The starting design is a helical minibinder of 63 residues, set against an AAA family ATPase from Bacillota. Every structure and binding outcome here comes from computation, not experiment.

Target sequence: MPLTLFCKSLAYFQKLCNRTTTFTERKENLVLYGGVGTGKTHLATAIGVEACNQGKSVRFYRTAALVNELIEAKNAGRLYKMMHQIEKIDVLICDEWGYIPVSQEGAQLLFQVIAGCYEKQSIIIITTNLEFSKWNSIFHDERLTTAMIDRLVHHSYLLTFTGESYRLKHSYMNL

Starting binder sequence: MKPKVSFEDLEKAYKKGDYKGFLKMLIELEKQDDYELLMKGASLATDTDFMQKAFSALSEERQ

The two are predicted to dock like this:
Amino acid sequence: MPLTLFCKSLAYFQKLCNRTTTFTERKENLVLYGGVGTGKTHLATAIGVEACNQGKSVRFYRTAALVNELIEAKNAGRLYKMMHQIEKIDVLICDEWGYIPVSQEGAQLLFQVIAGCYEKQSIIIITTNLEFSKWNSIFHDERLTTAMIDRLVHHSYLLTFTGESYRLKHSYMNL
Amino acid sequence: MKPKVSFEDLEKAYKKGDYKGFLKMLIELEKQDDYELLMKGASLATDTDFMQKAFSALSEERQ
């Protein structure tokens, strides 16, 4: 994926959709979907930088590490504090979503983060190589998976990376 | 007027482990609409922990 083309397209898209408002002010999530090594993490980083320029707070996690930290926080009796800190962040970036299956406990904790961010209107940006139809194999619970997808993609942009180009889609999904 | 950030500046900050300085330079590039250098600079940070530390430190500074 040529970084140059993507950077121009993202800036152009933001100007076309709203000359004074970025996607971060619209409180819409972003799903960066595509194969390994297609530039998703680099774009997520650049978007985090842009959010910082807009005065937004940003946290960046490898998804598996976030899950491990949540499990550790729960075992240490600090889960509520950690959840509260994450929910206060304007933009949460979860890199490598679905690359490694999580335990059922991990999936439940991750859902609590997503639900809390959704309620606080925090923006969630994920990078993933896993299509939505496969998410139940990672999260182990069909109802939990459906609820998670509903909250992540209800008001979201989906960018698909194909190695030669990418496509931007805006979707509202009721699941 | 701030001096223009160069790729060499980004490389030096990354090699020194100066994650705060690195992120501030990326922020300046975004302010200047230099998205091509911003993305090229972002590709230097192959260590996910580096950027996690950078964003966390900036968020705590602004709280």

Binder helix 2 lies against target V49, E50, C52 and N53, and helix 3 meets the same target helix further back, from H42 to A46. The following loop reaches target F60 and R62, while helix 4 spans target G48, V49, C52 and the strand from V58 to Y61. Each trial edits the binder and is compared with the parent, the best design up to that point.

## Trial 1: I27→S

In the I27→S variant, the predicted interaction with the target is weakened. In helix 2, I27 packs against target V49, C52 and N53 and forms a backbone hydrogen bond with N53. With serine, the binder cannot be placed reliably. A small polar side chain probably leaves this partly hydrophobic patch uncovered.

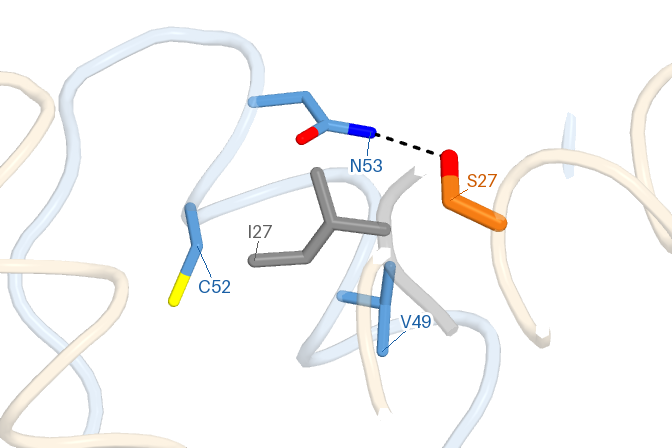
I27→S beside target V49, C52 and N53, with the old side chain in gray, the new one in orange and target residues in blue. Throughout, dashed lines are the polar contacts of just the one model drawn; the text counts only contacts that most of the models share.

## Trial 2: L26→M + I27→P

Variant L26→M + I27→P has lower predicted affinity than the parent. L26 rests on target V49, next to I27, and the variant's placement is again uncertain. Proline tends to disrupt helices, making it a plausible cause, but the two effects cannot be separated.

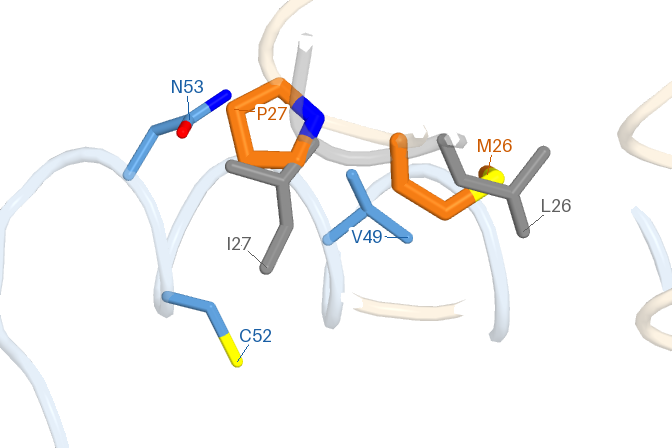
L26→M + I27→P laid onto the parent's pose, near target V49, C52 and N53.

## Trial 3: F55→V

For F55→V, the model gives greatly impaired binding. From helix 4, the F55 ring lies among target G48, V49, C52, V58 and F60, bridging helix and strand. The variant has no dependable pose. Valine is hydrophobic too, but probably too short to fill this space.

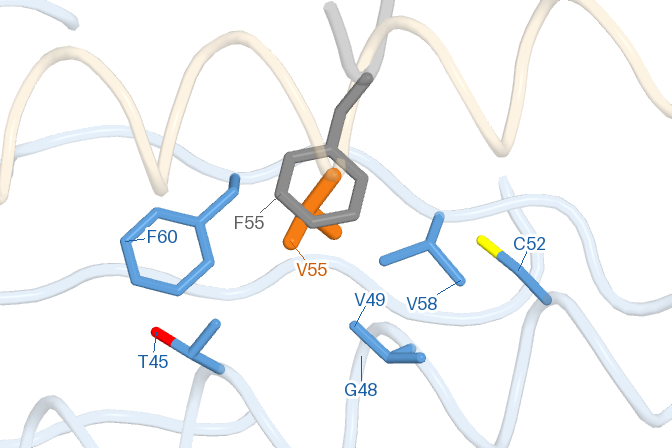
F55→V with target T45, G48, V49, C52, V58 and F60.

## Trial 4: L58→Y

L58→Y puts predicted binding far above the parent's. Both side chains pack from helix 4 onto target C52. Elsewhere, binder S43 now hydrogen-bonds to target H42 instead of just touching it, and binder S59 meets target S57. Binder T48 stops packing on target R62, and the binder's own R62 loses its hydrogen bond to the target C52 backbone.

The broader ring may seat the helix better, though these contacts do not fully explain so large a gain. Y58 is carried forward.

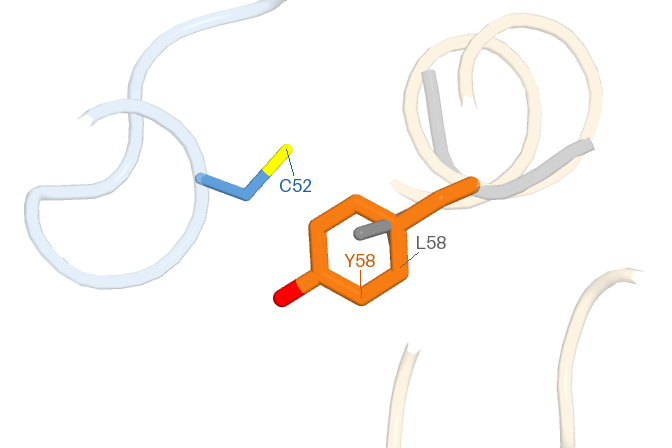
L58→Y beside target C52.

## Trial 5: E36→D + Q52→N

In terms of predicted binding, E36→D + Q52→N is a step backward. In this parent, E36 in helix 3 touches target L3 and C7, while Q52 in helix 4 packs on target F60 and Y61 and hydrogen-bonds to E69. D36 makes no lasting contact, binder N52 keeps only F60, and the S43 hydrogen bond disappears. Each edit shortens a side chain by one carbon, so lost reach at either position could be responsible.

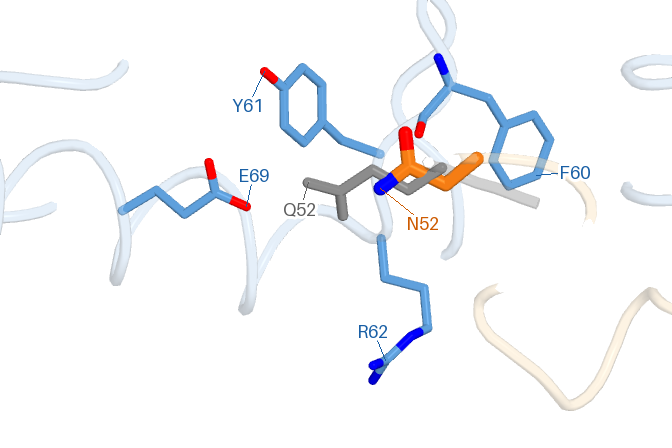
Q52→N with target F60, Y61, R62 and E69.

## Trial 6: K31→I

With K31→I, the modelled interaction is preserved. Isoleucine packs from helix 2 against target N53 just as lysine does, suggesting that this contact needs no positive charge. The parent keeps K31.

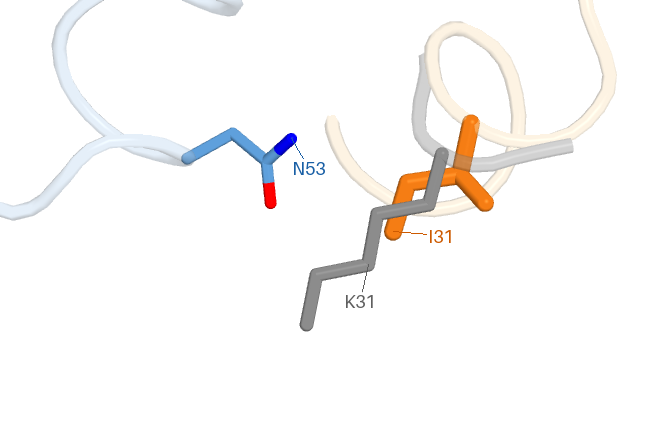
K31→I beside target N53.

## Trial 7: S43→A

Variant S43→A is predicted to have lower affinity than the parent. Alanine still touches target H42 from helix 3, but lacks the hydroxyl for the hydrogen bond, which likely explains the decline. Binder L38 also shifts from target A46 to V49, and binder D49 gains a salt bridge to target R62, without rescuing the result.

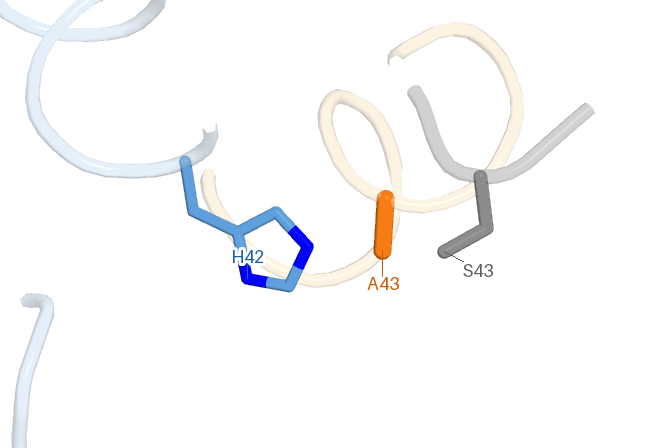
S43→A beside target H42.

## Trial 8: E30→K + M51→Q

The model reports impaired binding for E30→K + M51→Q. In helix 2, E30 packs on target V49 and E50 and hydrogen-bonds to N53, but its negative charge sits close to that of E50. K30 forms a salt bridge with E50 while giving up V49 and N53. In helix 4, M51 only grazes target T45 and F60, whereas Q51 rests on F60.

Helix 3 contacts also change: binder Y35 trades target L10 for C17 and N18, and binder L38 trades A46 for F13. Either edit could account for the decline, so an attractive charge pair is no guarantee of a better design.

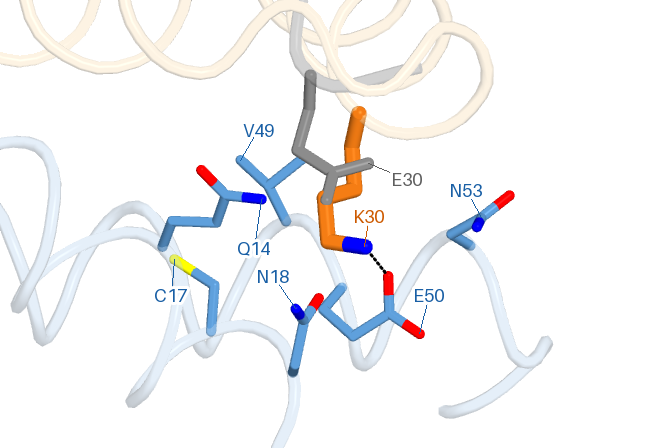
E30→K with target Q14, C17, N18, V49, E50 and N53.

## Trial 9: Q52→V

Q52→V brings predicted binding down from the parent's level. Valine keeps target F60 but loses Y61 and the hydrogen bond to E69, much as asparagine does, so it may be too short. Binder S43 also loses its hydrogen bond and Y35 leaves target L10. New bonds from Y35 to target N18 and from binder D49 to target R62 do not compensate.

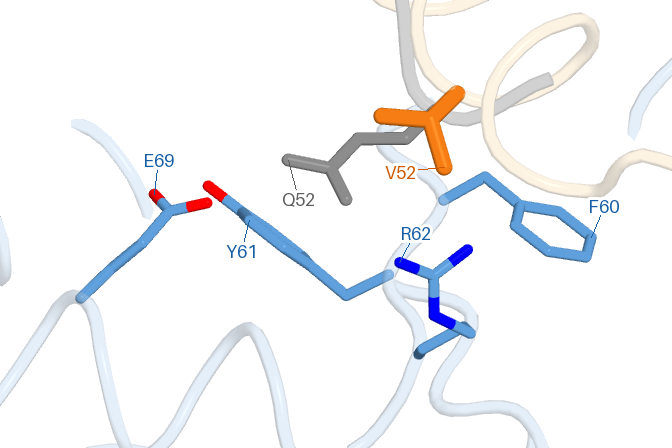
Q52→V with target F60, Y61, R62 and E69.

## Trial 10: K31→H

For predicted binding, K31→H is a step back from the parent. Histidine does not hold the contact with target N53 that lysine and isoleucine both make. Their aliphatic carbons may fit here better than a rigid, polar ring.

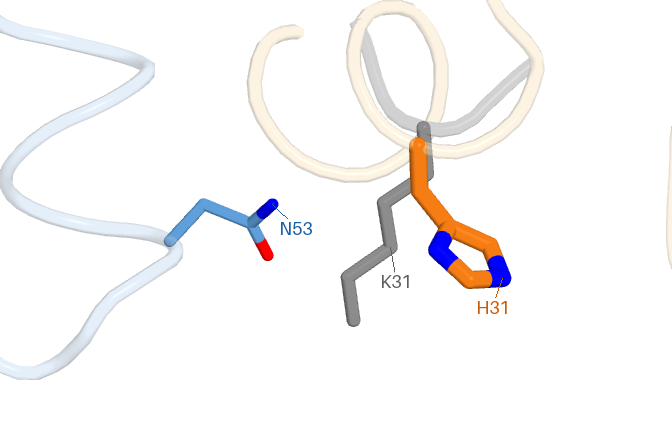
K31→H beside target N53.

## Trial 11: E36→D + F55→Y

In the E36→D + F55→Y variant, the computed interaction is greatly weakened. In the parent, E36 touches target L3 and C7, and F55 now reaches T45 as well as its original partners. The variant's position on the target is unresolved. D36 still allows a pose in trial 5, which points toward a poorly accommodated tyrosine hydroxyl, although Y55 is not tested alone.

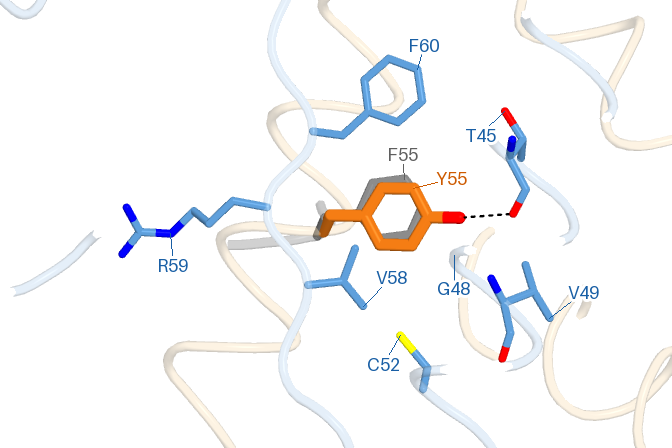
F55→Y with target T45, G48, V49, C52, V58, R59 and F60.

## Trial 12: F55→H

Variant F55→H has much lower predicted affinity than the parent, and no trustworthy pose emerges. Histidine keeps a flat ring but is smaller and more polar, probably a poor match for the hydrophobic surface of target V49, C52, V58 and F60.

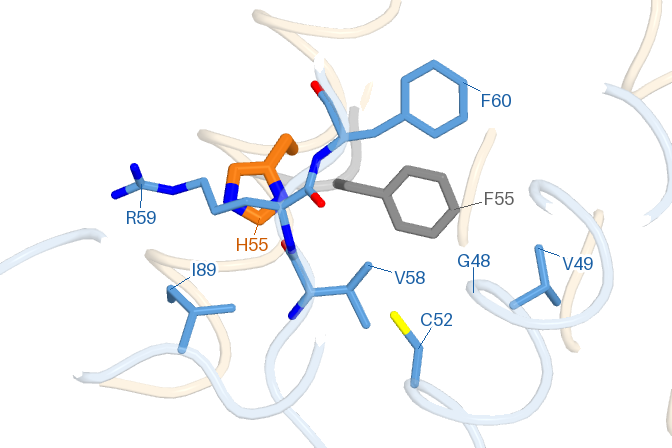
F55→H laid onto the parent's pose, with target G48, V49, C52, V58, R59, F60 and I89.

## Trial 13: F55→T

The model gives severely impaired binding for F55→T, again without a reliable placement. Threonine is short like valine and adds a polar group. Taken together, the variants suggest that this pocket needs both the size and the nonpolar character of phenylalanine.

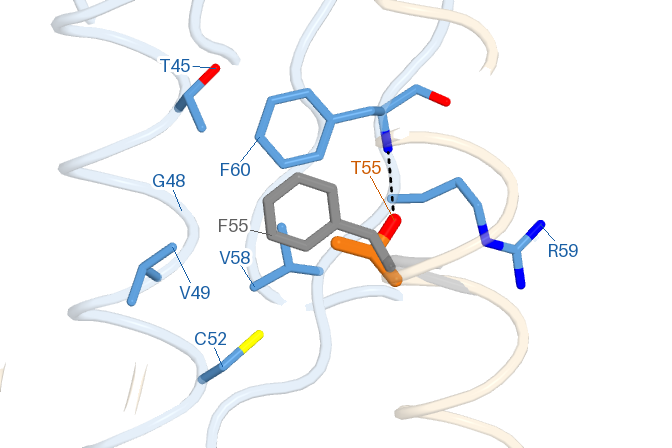
F55→T with target T45, G48, V49, C52, V58, R59 and F60.

## Trial 14: A42→I + T46→L

A42→I + T46→L sends predicted binding far above the parent's. Binder A42 in helix 3 only brushes target T45, and T46 in the following loop hardly reaches T41 and H42. Now I42 packs against target H42, T45 and A46, and L46 against T41 and H42. Binder M51 settles onto T45, while L38 leaves A46.

The larger hydrophobic side chains appear to fill gaps along the target helix, though their separate shares are unknown. Both are carried forward.

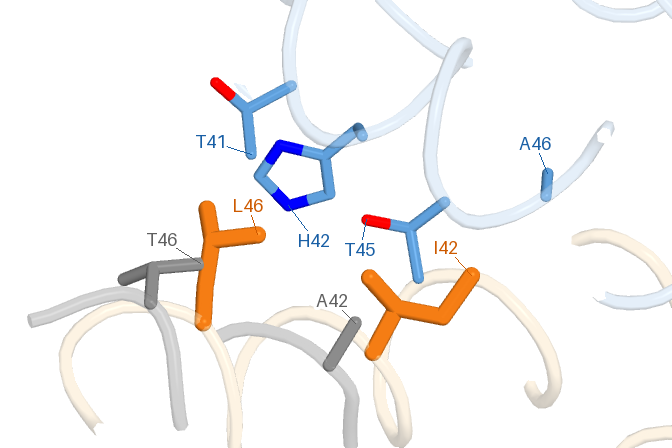
A42→I + T46→L with target T41, H42, T45 and A46.

## Trial 15: S59→N

In predicted binding, S59→N is neither a gain nor a loss. From helix 4, asparagine touches target S57 and hydrogen-bonds to the V58 backbone, as serine does. Binder R62 gains a hydrogen bond to the target G55 backbone, while binder D47 comes near the like-charged target E96. Either small polar residue seems adequate, and S59 stays.

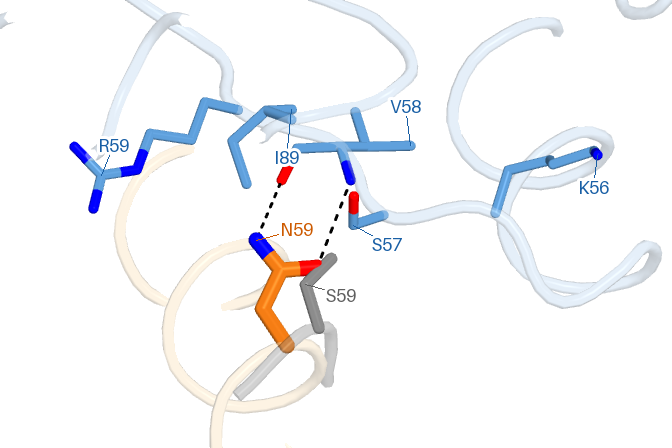
S59→N with target K56, S57, V58, R59 and I89.

## Trial 16: Q52→Y

With Q52→Y, the predicted interaction is weakened. Glutamine, which has no hydrogen bond to target E69 in this parent, packs on F60 and Y61. Tyrosine does the same, and the salt bridge from binder D49 to target R62 appears again. The contacts do not explain the decline.

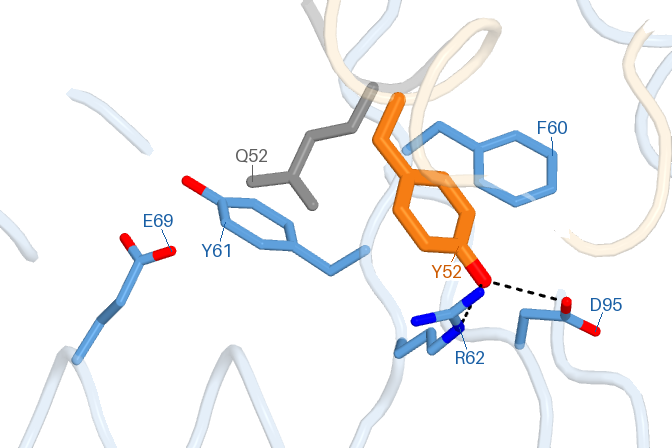
Q52→Y with target F60, Y61, R62, E69 and D95.

## Trial 17: E30→V

Variant E30→V has higher predicted affinity than the parent. Here E30 lies against target E50, bringing like charges together, whereas valine packs on target N53. Removing the repulsion while adding a compact nonpolar contact probably accounts for the gain. V30 is carried forward.

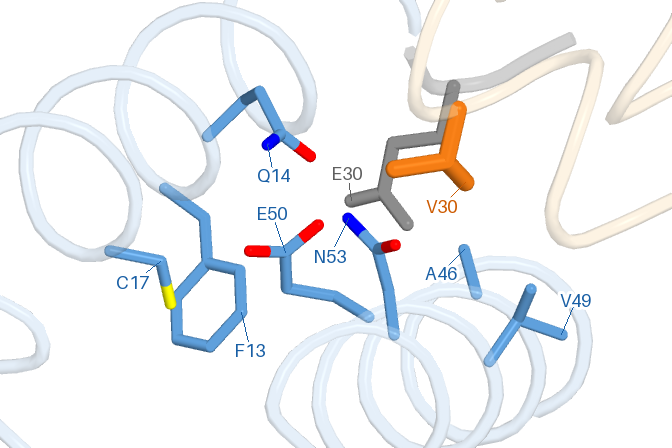
E30→V with target F13, Q14, C17, A46, V49, E50 and N53.

## Trial 18: M51→L

The model shows essentially unaltered binding for M51→L. Leucine keeps methionine's contact with target T45 and adds F60. Binder Y35 gains target C17 and a hydrogen bond to N18, while binder L23 loses V49. Either hydrophobic side chain seems to serve, and M51 stays.

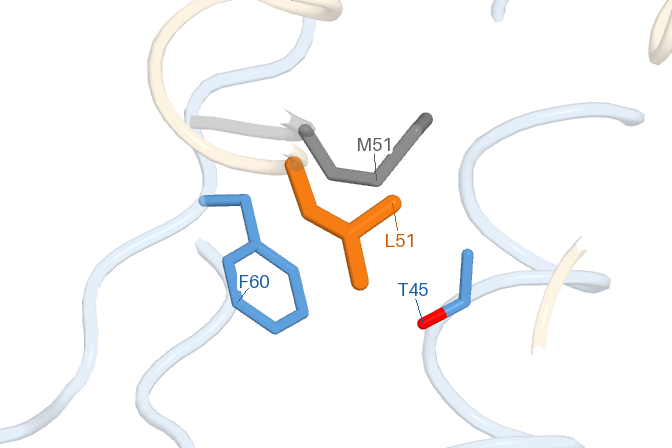
M51→L with target T45 and F60.

## The final design

The best design overall comes from trial 17 and carries E30→V + A42→I + T46→L + L58→Y. It is predicted to bind far better than the start, with a confidently modelled interface.

Final binder sequence: MKPKVSFEDLEKAYKKGDYKGFLKMLIELVKQDDYELLMKGISLALDTDFMQKAFSAYSEERQ

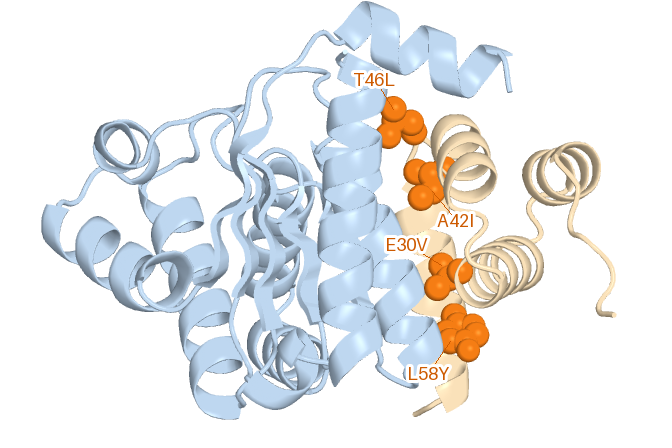
The final complex, with the target in pale blue, the binder in pale orange and the side chains that differ from the start as orange spheres.

## What this target wants

The predictions favor hydrophobic coverage of the target helix from T41 to N53 and of the neighboring strand. On the binder, that means phenylalanine at 55 between helix and strand, tyrosine at 58 on target C52, and the I42 and L46 pair around target H42. Helix 2 fares best with L26 and I27 retained, valine at 30, and lysine or isoleucine at 31. Methionine and leucine both suit position 51.

The favored polar residues on the binder are serine at 43 to hydrogen-bond with target H42, serine or asparagine at 59 for the target V58 backbone, and glutamine at 52 against target F60 and Y61.

The predictions argue most strongly against smaller or more polar replacements for binder F55. They also disfavor serine and probably proline at 27, histidine at 31, shorter or aromatic side chains at 52, and a negative charge facing target E50. An extra salt bridge is not enough by itself: several variants gain one and are still predicted to bind less well.